Q: The target is a bacterial GIY-YIG domain-containing protein, possibly just one domain of it, and the binder is an antibody Fv.

Target sequence: MNKRGFVYILTNQNQTVLYIGVTSNLKQRIYQHKNMLVEGFSKKYRTHKLVYYEIAENIESAILREKQLKRWHKDWKVNLIKQSNPDLDDLYDSL

Starting Fv: VH: QVQLVQSGAEVKKPGSSVKVSCKASGYTFTFYSINWVRQAPGQGLEYLGIIYPGPGDTNYNEKFKGRVTITADKSTSTAYMELSSLRSEDTAVYYCARLTFTPSKNKHDEDVWGQGTMVTVSS VL: DVVMTQSPLSLPVTLGQPASISCRSSQSLVLSPGLTYLYWFQQRPGQSPRRLIYQVSNRDSGVPDRFSGSGSGTDFTLKISRVEAEDVGVYYCMQRLVTPLTFGQGTKLEIK

Predicted starting complex, target first:
Amino acid sequence: MNKRGFVYILTNQNQTVLYIGVTSNLKQRIYQHKNMLVEGFSKKYRTHKLVYYEIAENIESAILREKQLKRWHKDWKVNLIKQSNPDLDDLYDSL
Amino acid sequence: QVQLVQSGAEVKKPGSSVKVSCKASGYTFTFYSINWVRQAPGQGLEYLGIIYPGPGDTNYNEKFKGRVTITADKSTSTAYMELSSLRSEDTAVYYCARLTFTPSKNKHDEDVWGQGTMVTVSS
Amino acid sequence: DVVMTQSPLSLPVTLGQPASISCRSSQSLVLSPGLTYLYWFQQRPGQSPRRLIYQVSNRDSGVPDRFSGSGSGTDFTLKISRVEAEDVGVYYCMQRLVTPLTFGQGTKLEIK
């Protein structure tokens, strides 16, 4: 039960780039992204705004979902996000 | 109006397969997922899985370990659920449903269910 | 899987009297403050399920105001203030937070 996995989507301030990640601790991980503590794409493109997440029963399921979402065209990812967060609000503060 | 219309009842023998169709209308088929749920006679509801018709990706309930296959045909706006290696306990009404994720209390959305398809597995 | 447990499973009630159905989840259904993914469905005899309540307490369009939902975290209740003949059927709670989606066993409401 305590081994939940999270798949999440970040965007930059201009909402032009999407980053998809997976973690076992969502709040801590987004804090790290916002403070430039995660090397790579997210730091380079400043994708720090949390606009979407899903909870899986375990990390293995979250990884599979992450791989699915990474293959999607941006339009399908944007549609998915807007079903739950039409205004693209930053969800971090509500965690 | 949003509708999901399913194929007709089926009678099958143990060990065979069944494929149930679910034709969607009244919305953009590739923008919403389709869920499959079943209900054995006199029993509760049981989740089978989901398809995202745009990308074609699926996720299945582990209980059905490789026996269920969910597909979609974008050209006909139709989802399909195939259950193989049928057993008598697979006798149930099978539903497709658009189950919308609601992000706030103020957003209007709706769940839409197909009419159900009775599948009877008997020798 | 998130286990959803309903009580009672059978609920005979006199017309015009209140009814109450309990649902308990094995895990919190809270995604974030103000977002709790607990849903109530009604299935009338011979019909498909119909959503009554979304996110704990919000009635769907066309659902009479005698239906109300409440609860938090893992404990939830559906109440019918005055049962009418048309309320006969099976009532399910459902969680949509964690895949696979799971349902309670159902509560069969009957007029006695």

Where does the antibody sit?

A: It covers a surface of helices, loops and a strand. VH CDR-H2 meets the target's R65, Q68, R71, W72 and W76, and CDR-H1 meets target Q83. VL lies against the target's R4 and its strand residues Y53, I55 and E57. Antibody residues are marked VH or VL and numbered sequentially along each chain. Every structure and outcome here is a computational prediction, with no experiment to confirm it.

Q: Would the VH P103Q mutant be predicted to bind less well than the starting design?

A: No, it is predicted to bind better. The proline in CDR-H3 only grazes target S84. Glutamine hydrogen-bonds to the backbone of target Y53, bonds to S84 through both side chain and backbone, and rests against Y53, S84 and L91. Its reach and polar tip probably help, as may the backbone NH that proline lacks. This becomes the best design so far.

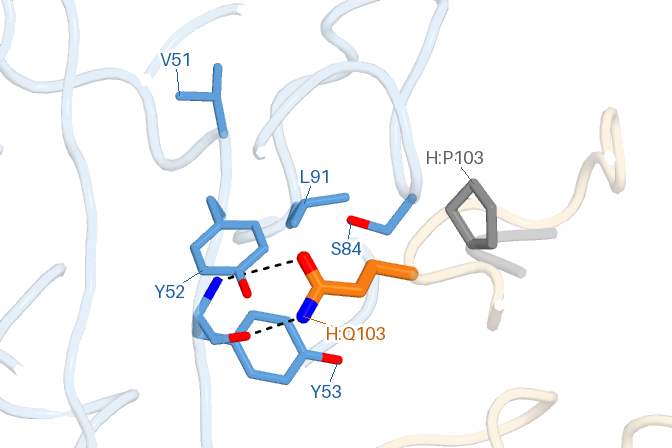
VH P103Q, with the old side chain in gray overlaid on the new pose, the new one in orange, and target residues including Y53, S84 and L91 in blue. Each close-up shows one of several predicted models, with close polar atoms joined by dashes; some don't hold up in repeat predictions, and the text doesn't count them.

Q: Is the VH G54R + VL Y37H mutant a stronger binder in the predictions?

A: No, it is predicted to be far weaker, and both edits are dropped. VH G54 lightly touches target W76, while VL Y37 has no steady contact. The mutant cannot be placed reliably on the target, so its contacts are unknown. Arginine may crowd the tryptophan, but the two edits are not separated here.

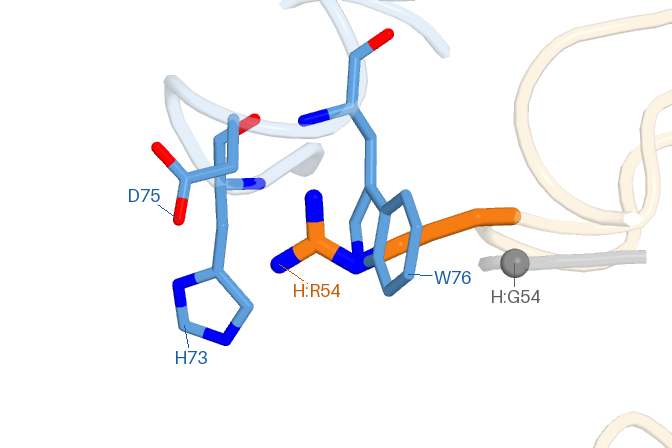
VH G54R overlaid on the earlier pose, near target H73, D75 and W76.

Q: Should I expect VH G54F to leave binding intact, or change it?

A: Expect a large change for the worse, with no dependable pose, so glycine stays. This time the edit stands alone. Since both arginine and phenylalanine appear in poor mutants, the likely reading is that there is little room beside target W76, or that the loop needs glycine's backbone freedom.

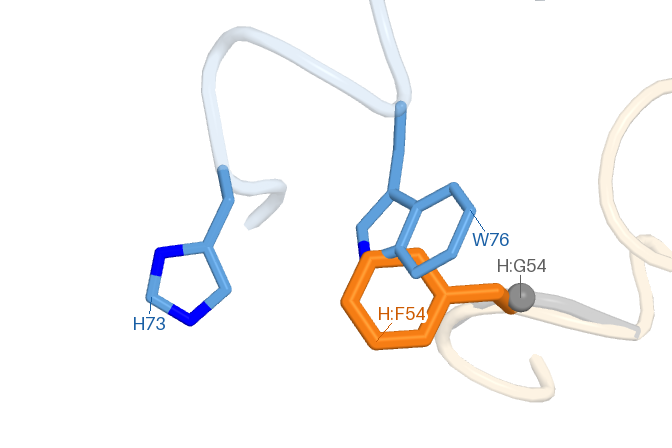
VH G54F overlaid on the earlier pose, beside target H73 and W76.

Q: Would VH D57N + VH S104N be expected to disrupt binding?

A: Yes, predicted binding is badly disrupted, and neither edit is kept. VH D57 forms a salt bridge with target R71, hydrogen-bonds to W72 and lies against Q68 and W72. VH S104 pairs its backbone with that of target S84. Asparagine preserves aspartate's shape but removes its charge, a plausible cause, although no clear pose emerges and the second edit may contribute.

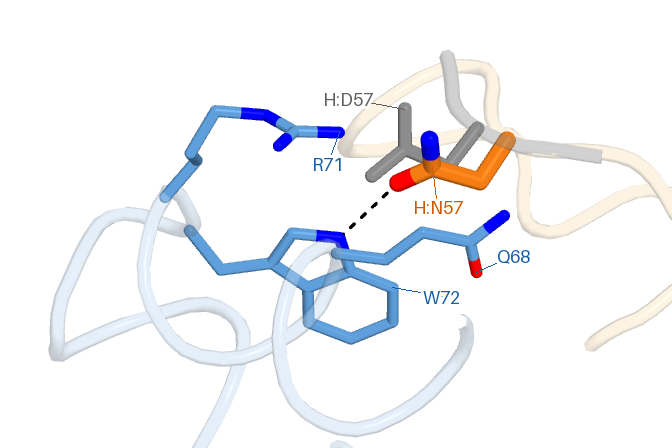
VH D57N with target Q68, R71 and W72.

Q: Does VL L31R leave predicted binding intact?

A: Yes, it is essentially untouched in the prediction. Leucine rests on target Y53; arginine does too, adding a hydrogen bond to that residue's backbone. Elsewhere, packing is lost between VH Y52 and target L80, VH D57 and target W72, and VH Q103 and target Y53. Gain and losses may cancel. The best design so far keeps leucine.

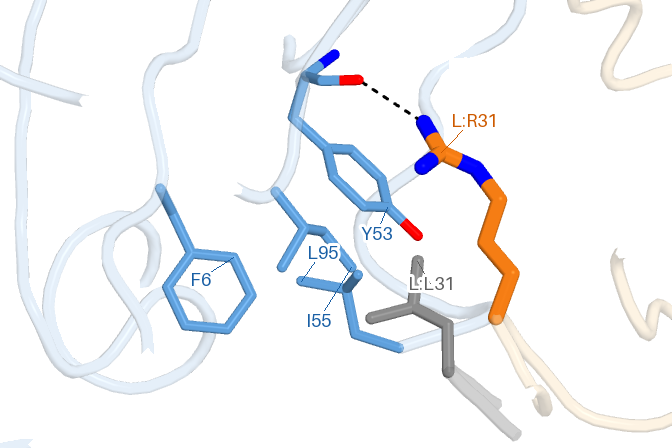
VL L31R with target F6, Y53, I55 and L95.

Q: True or false: VH Q103D + VH S104G makes the antibody a weaker predicted binder.

A: True, it is predicted to become weaker, and the pair is set aside. VH D103 merely brushes target S84, giving up glutamine's hydrogen bonds and its packing against target Y53 and L91. VH G104 loses serine's backbone bond to target S84. Aspartate may be too short to reach the strand, and glycine may loosen the loop.

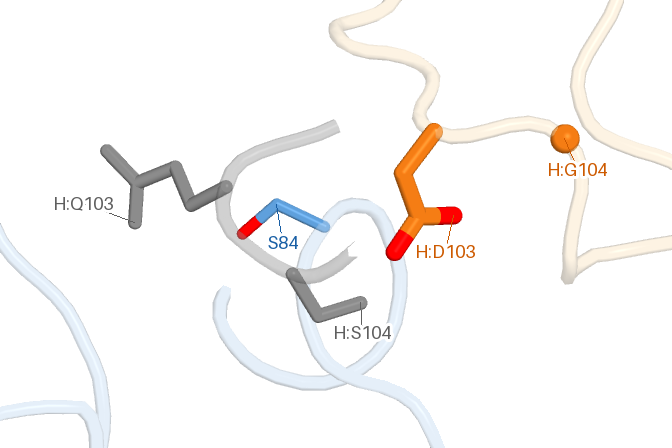
VH Q103D + VH S104G beside target S84, with the old binder overlaid on the new pose.

Q: Would the VH Y52F + VL L35I mutant be expected to bind less well than the best design so far?

A: Yes, far less well by prediction, with no trustworthy pose, so it is dropped. VH Y52 hydrogen-bonds to target R65 and sits against R65, W72 and L80, whereas VL L35 only skims target Y53 and S94. Phenylalanine retains the ring but lacks the hydroxyl, which suggests the hydrogen bond matters. The VL edit cannot be ruled out.

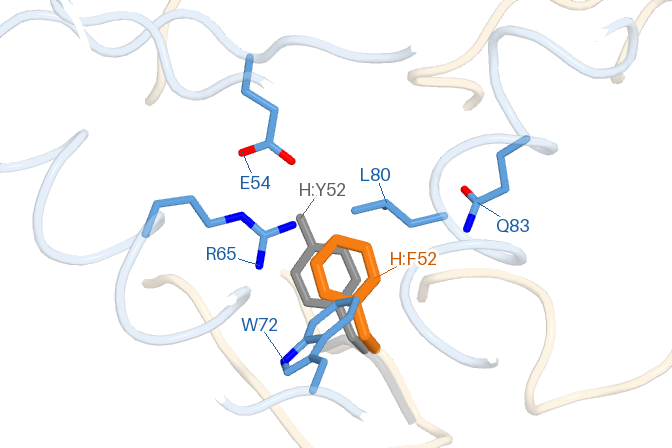
VH Y52F overlaid on the earlier pose, among target residues including R65, W72 and L80.

Q: Is VH D57S + VH H108G predicted to give a stronger binder?

A: No, the prediction is a much weaker one, and neither edit stays. VH H108 has no stable target contact, while serine at VH 57 cannot supply the salt bridge to target R71. No reliable pose confirms this explanation, but both mutants that neutralize VH D57 fare badly, each alongside a different edit.

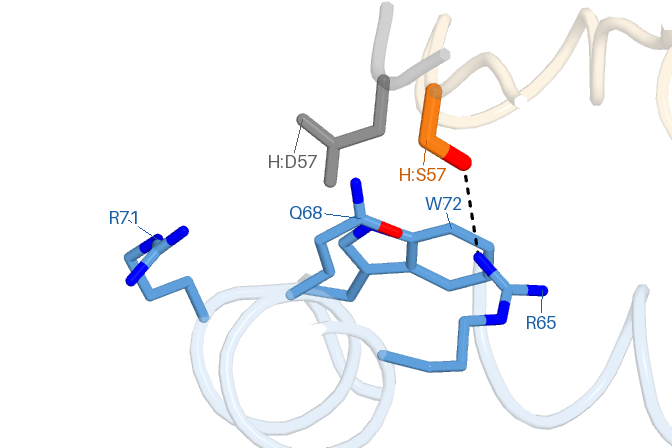
VH D57S with target R65, Q68, R71 and W72.

Q: Should I expect VL L97K to preserve binding, or change it?

A: Expect a change for the worse, so leucine remains. Both side chains lie against target I55, but lysine brings a positive charge close to target R4, and repulsion is the likely cost. VH Y52 and VH D57 also lose some packing, though the same losses accompany VL L31R without evident harm.

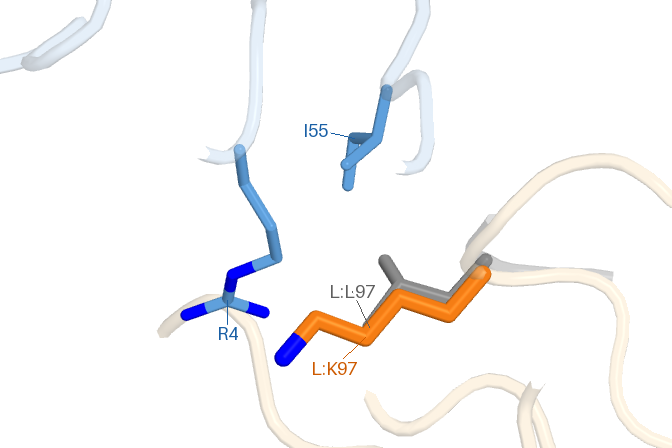
VL L97K with target R4 and I55.

Q: Would VH Y32R + VL L35W disrupt binding in the predictions?

A: Yes, predicted binding is severely disrupted, and the mutant is discarded. VH Y32 leans on target Q83, and VL L35 sits at the edge of target Y53 and S94. Arginine removes an aromatic face, and tryptophan adds bulk that may not fit. Without a credible pose, either could be responsible.

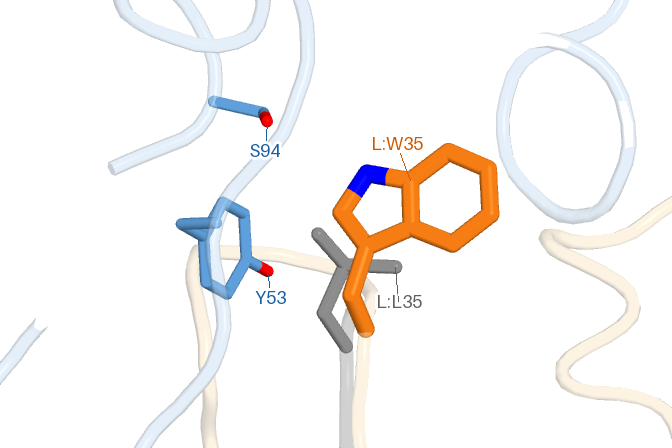
VL L35W overlaid on the earlier pose, near target Y53 and S94.

Q: Does VH P55W + VH D109Q leave modelled binding intact?

A: No, it greatly impairs modelled binding, and neither edit carries forward. VH P55 nestles against target W72 and W76, while VH D109 hardly reaches target Q83. Proline's compact ring suits aromatic surfaces and constrains the loop, so tryptophan might spoil both fit and shape. That remains an inference, as the mutant has no settled pose.

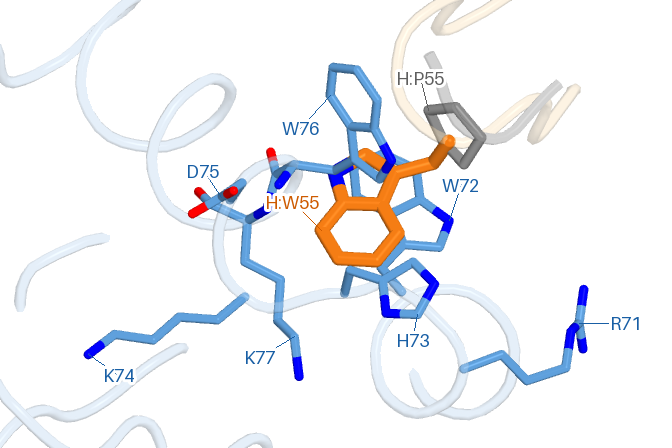
VH P55W overlaid on the earlier pose, beside the target stretch from R71 to K77.

Q: True or false: VH Y52E + VH H108W + VL Q27E weakens predicted binding.

A: True, it is predicted to be far weaker, cannot be positioned with confidence and is dropped. Glutamate at VH 52 removes the ring that lies against target R65, W72 and L80. VL Q27 normally hydrogen-bonds to target R4, and VH H108 has no steady partner. Placing acids near target arginines is evidently not enough in this combination.

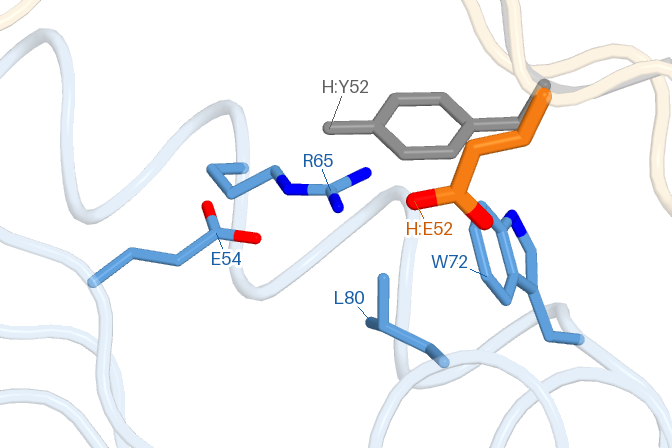
VH Y52E overlaid on the earlier pose, with target E54, R65, W72 and L80.

Q: Would the VH F31L + VH Q103V mutant be predicted to bind less well than the best design so far?

A: Yes, it is predicted to bind far less well, and is not kept. VH L31 retains phenylalanine's contacts with target N79 and Q83 and adds a backbone hydrogen bond to N79. VH V103 keeps only the packing against target Y53, and VH Y52 and VH D57 lose some packing too. The contacts point toward the loss of glutamine's hydrogen bonds, though neither edit is isolated.

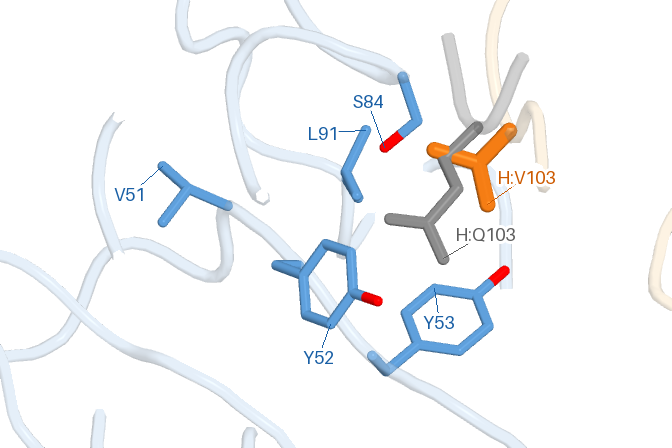
VH Q103V with target residues including Y53, S84 and L91.

Q: Is the VH N59T + VL L31E mutant a stronger binder as modelled?

A: No, it is modelled as much weaker, without a reliable pose, so both edits go. VH N59 hydrogen-bonds to target Q68, which the shorter threonine may not reach. VL L31 rests on target Y53. Arginine is tolerated there, so any cost of glutamate probably reflects its negative sign or its shape more than charge as such.

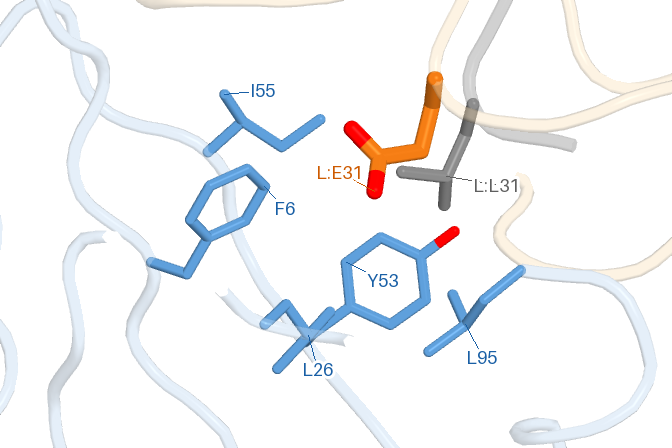
VL L31E with target residues including Y53, I55 and L95.

Q: Should I expect VL S28V + VL S32R to leave binding intact, or change it?

A: Expect a change for the better, making this the best design so far. VL S32 bonds to the backbone of target S94 and touches L95. Arginine hydrogen-bonds to target Y53 and S94 and lies along L91, S94 and L95. VL 28 keeps its backbone bond to target R4, while VH Y52 and VH D57 lose packing against target L80 and W72, respectively. Arginine's long stem and polar tip plausibly suit this mixed surface, but the gain belongs to the pair.

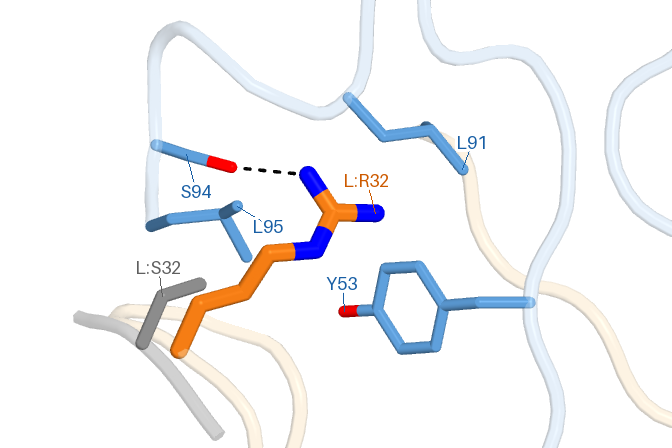
VL S32R with target Y53, L91, S94 and L95.

Q: Would VH T102P + VH N106K + VL V28S be expected to disrupt binding?

A: No, it enhances predicted binding, and all three edits carry forward. VH P102 gives up threonine's hydrogen bond to the backbone of target S84. VH 106 has no steady contact either way, and the restored VL S28 keeps the backbone bond to target R4. Elsewhere, VH D57 regains its packing against target W72, VL L31 gains a backbone hydrogen bond to target Y53, and VL R32 loses target L91. Proline may steady CDR-H3, but the edited residues' contacts do not explain the gain.

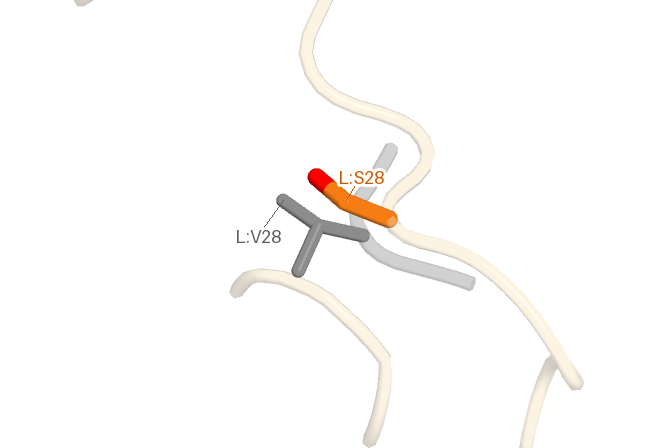
VL V28S, with no target residue near enough to be drawn.

Q: Does VH Y52L + VH P55V + VH H108I leave predicted binding intact?

A: No, it sharply impairs predicted binding, leaves no convincing pose and is set aside. Leucine cannot make the side-chain hydrogen bond from VH Y52 to target R65, and valine replaces the proline ring lying against target W72 and W76. VH H108 again has no steady contact. Hydrophobic character alone seems insufficient in CDR-H2, although the three effects cannot be separated.

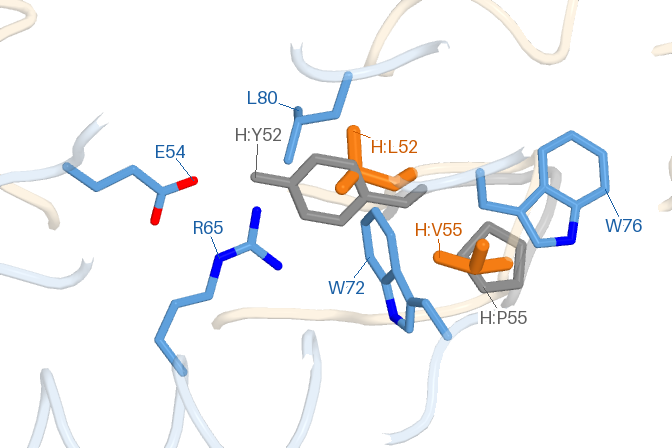
VH Y52L + VH P55V overlaid on the earlier pose, with target residues including R65, W72 and W76.

Q: Which design is best overall?

A: The one carrying VH T102P + VH P103Q + VH N106K + VL S32R. It is predicted to bind far better than the start, with a confidently modelled interface.

Its sequence: VH: QVQLVQSGAEVKKPGSSVKVSCKASGYTFTFYSINWVRQAPGQGLEYLGIIYPGPGDTNYNEKFKGRVTITADKSTSTAYMELSSLRSEDTAVYYCARLTFPQSKKKHDEDVWGQGTMVTVSS VL: DVVMTQSPLSLPVTLGQPASISCRSSQSLVLRPGLTYLYWFQQRPGQSPRRLIYQVSNRDSGVPDRFSGSGSGTDFTLKISRVEAEDVGVYYCMQRLVTPLTFGQGTKLEIK

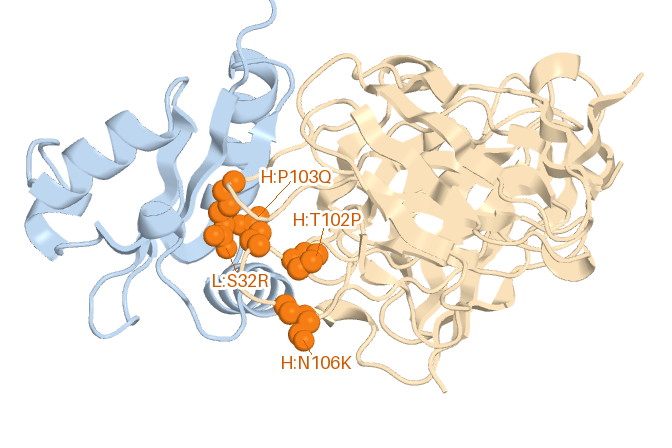
The whole final complex, with the target in pale blue, the binder in pale orange and side chains that differ from the start as orange spheres.

Q: What does this target want from a binder?

A: The predictions favor a conserved CDR-H2: a ring with a hydroxyl at VH 52 for target R65 and W72, glycine at VH 54 and proline at VH 55 beside the target's tryptophans, and an acid at VH 57 for target R71. Of these, only the glycine is tested alone.

They also favor glutamine at VH 103, long and polar enough to link target Y53 and S84. On VL, they favor leucine over lysine at 97 against target I55, accept leucine or arginine at 31, and support arginine at 32 near target S94, on the evidence of a paired edit. They argue against bulk beside target W76, neutralizing VH D57, shorter side chains at VH 103 and positive charge next to target R4.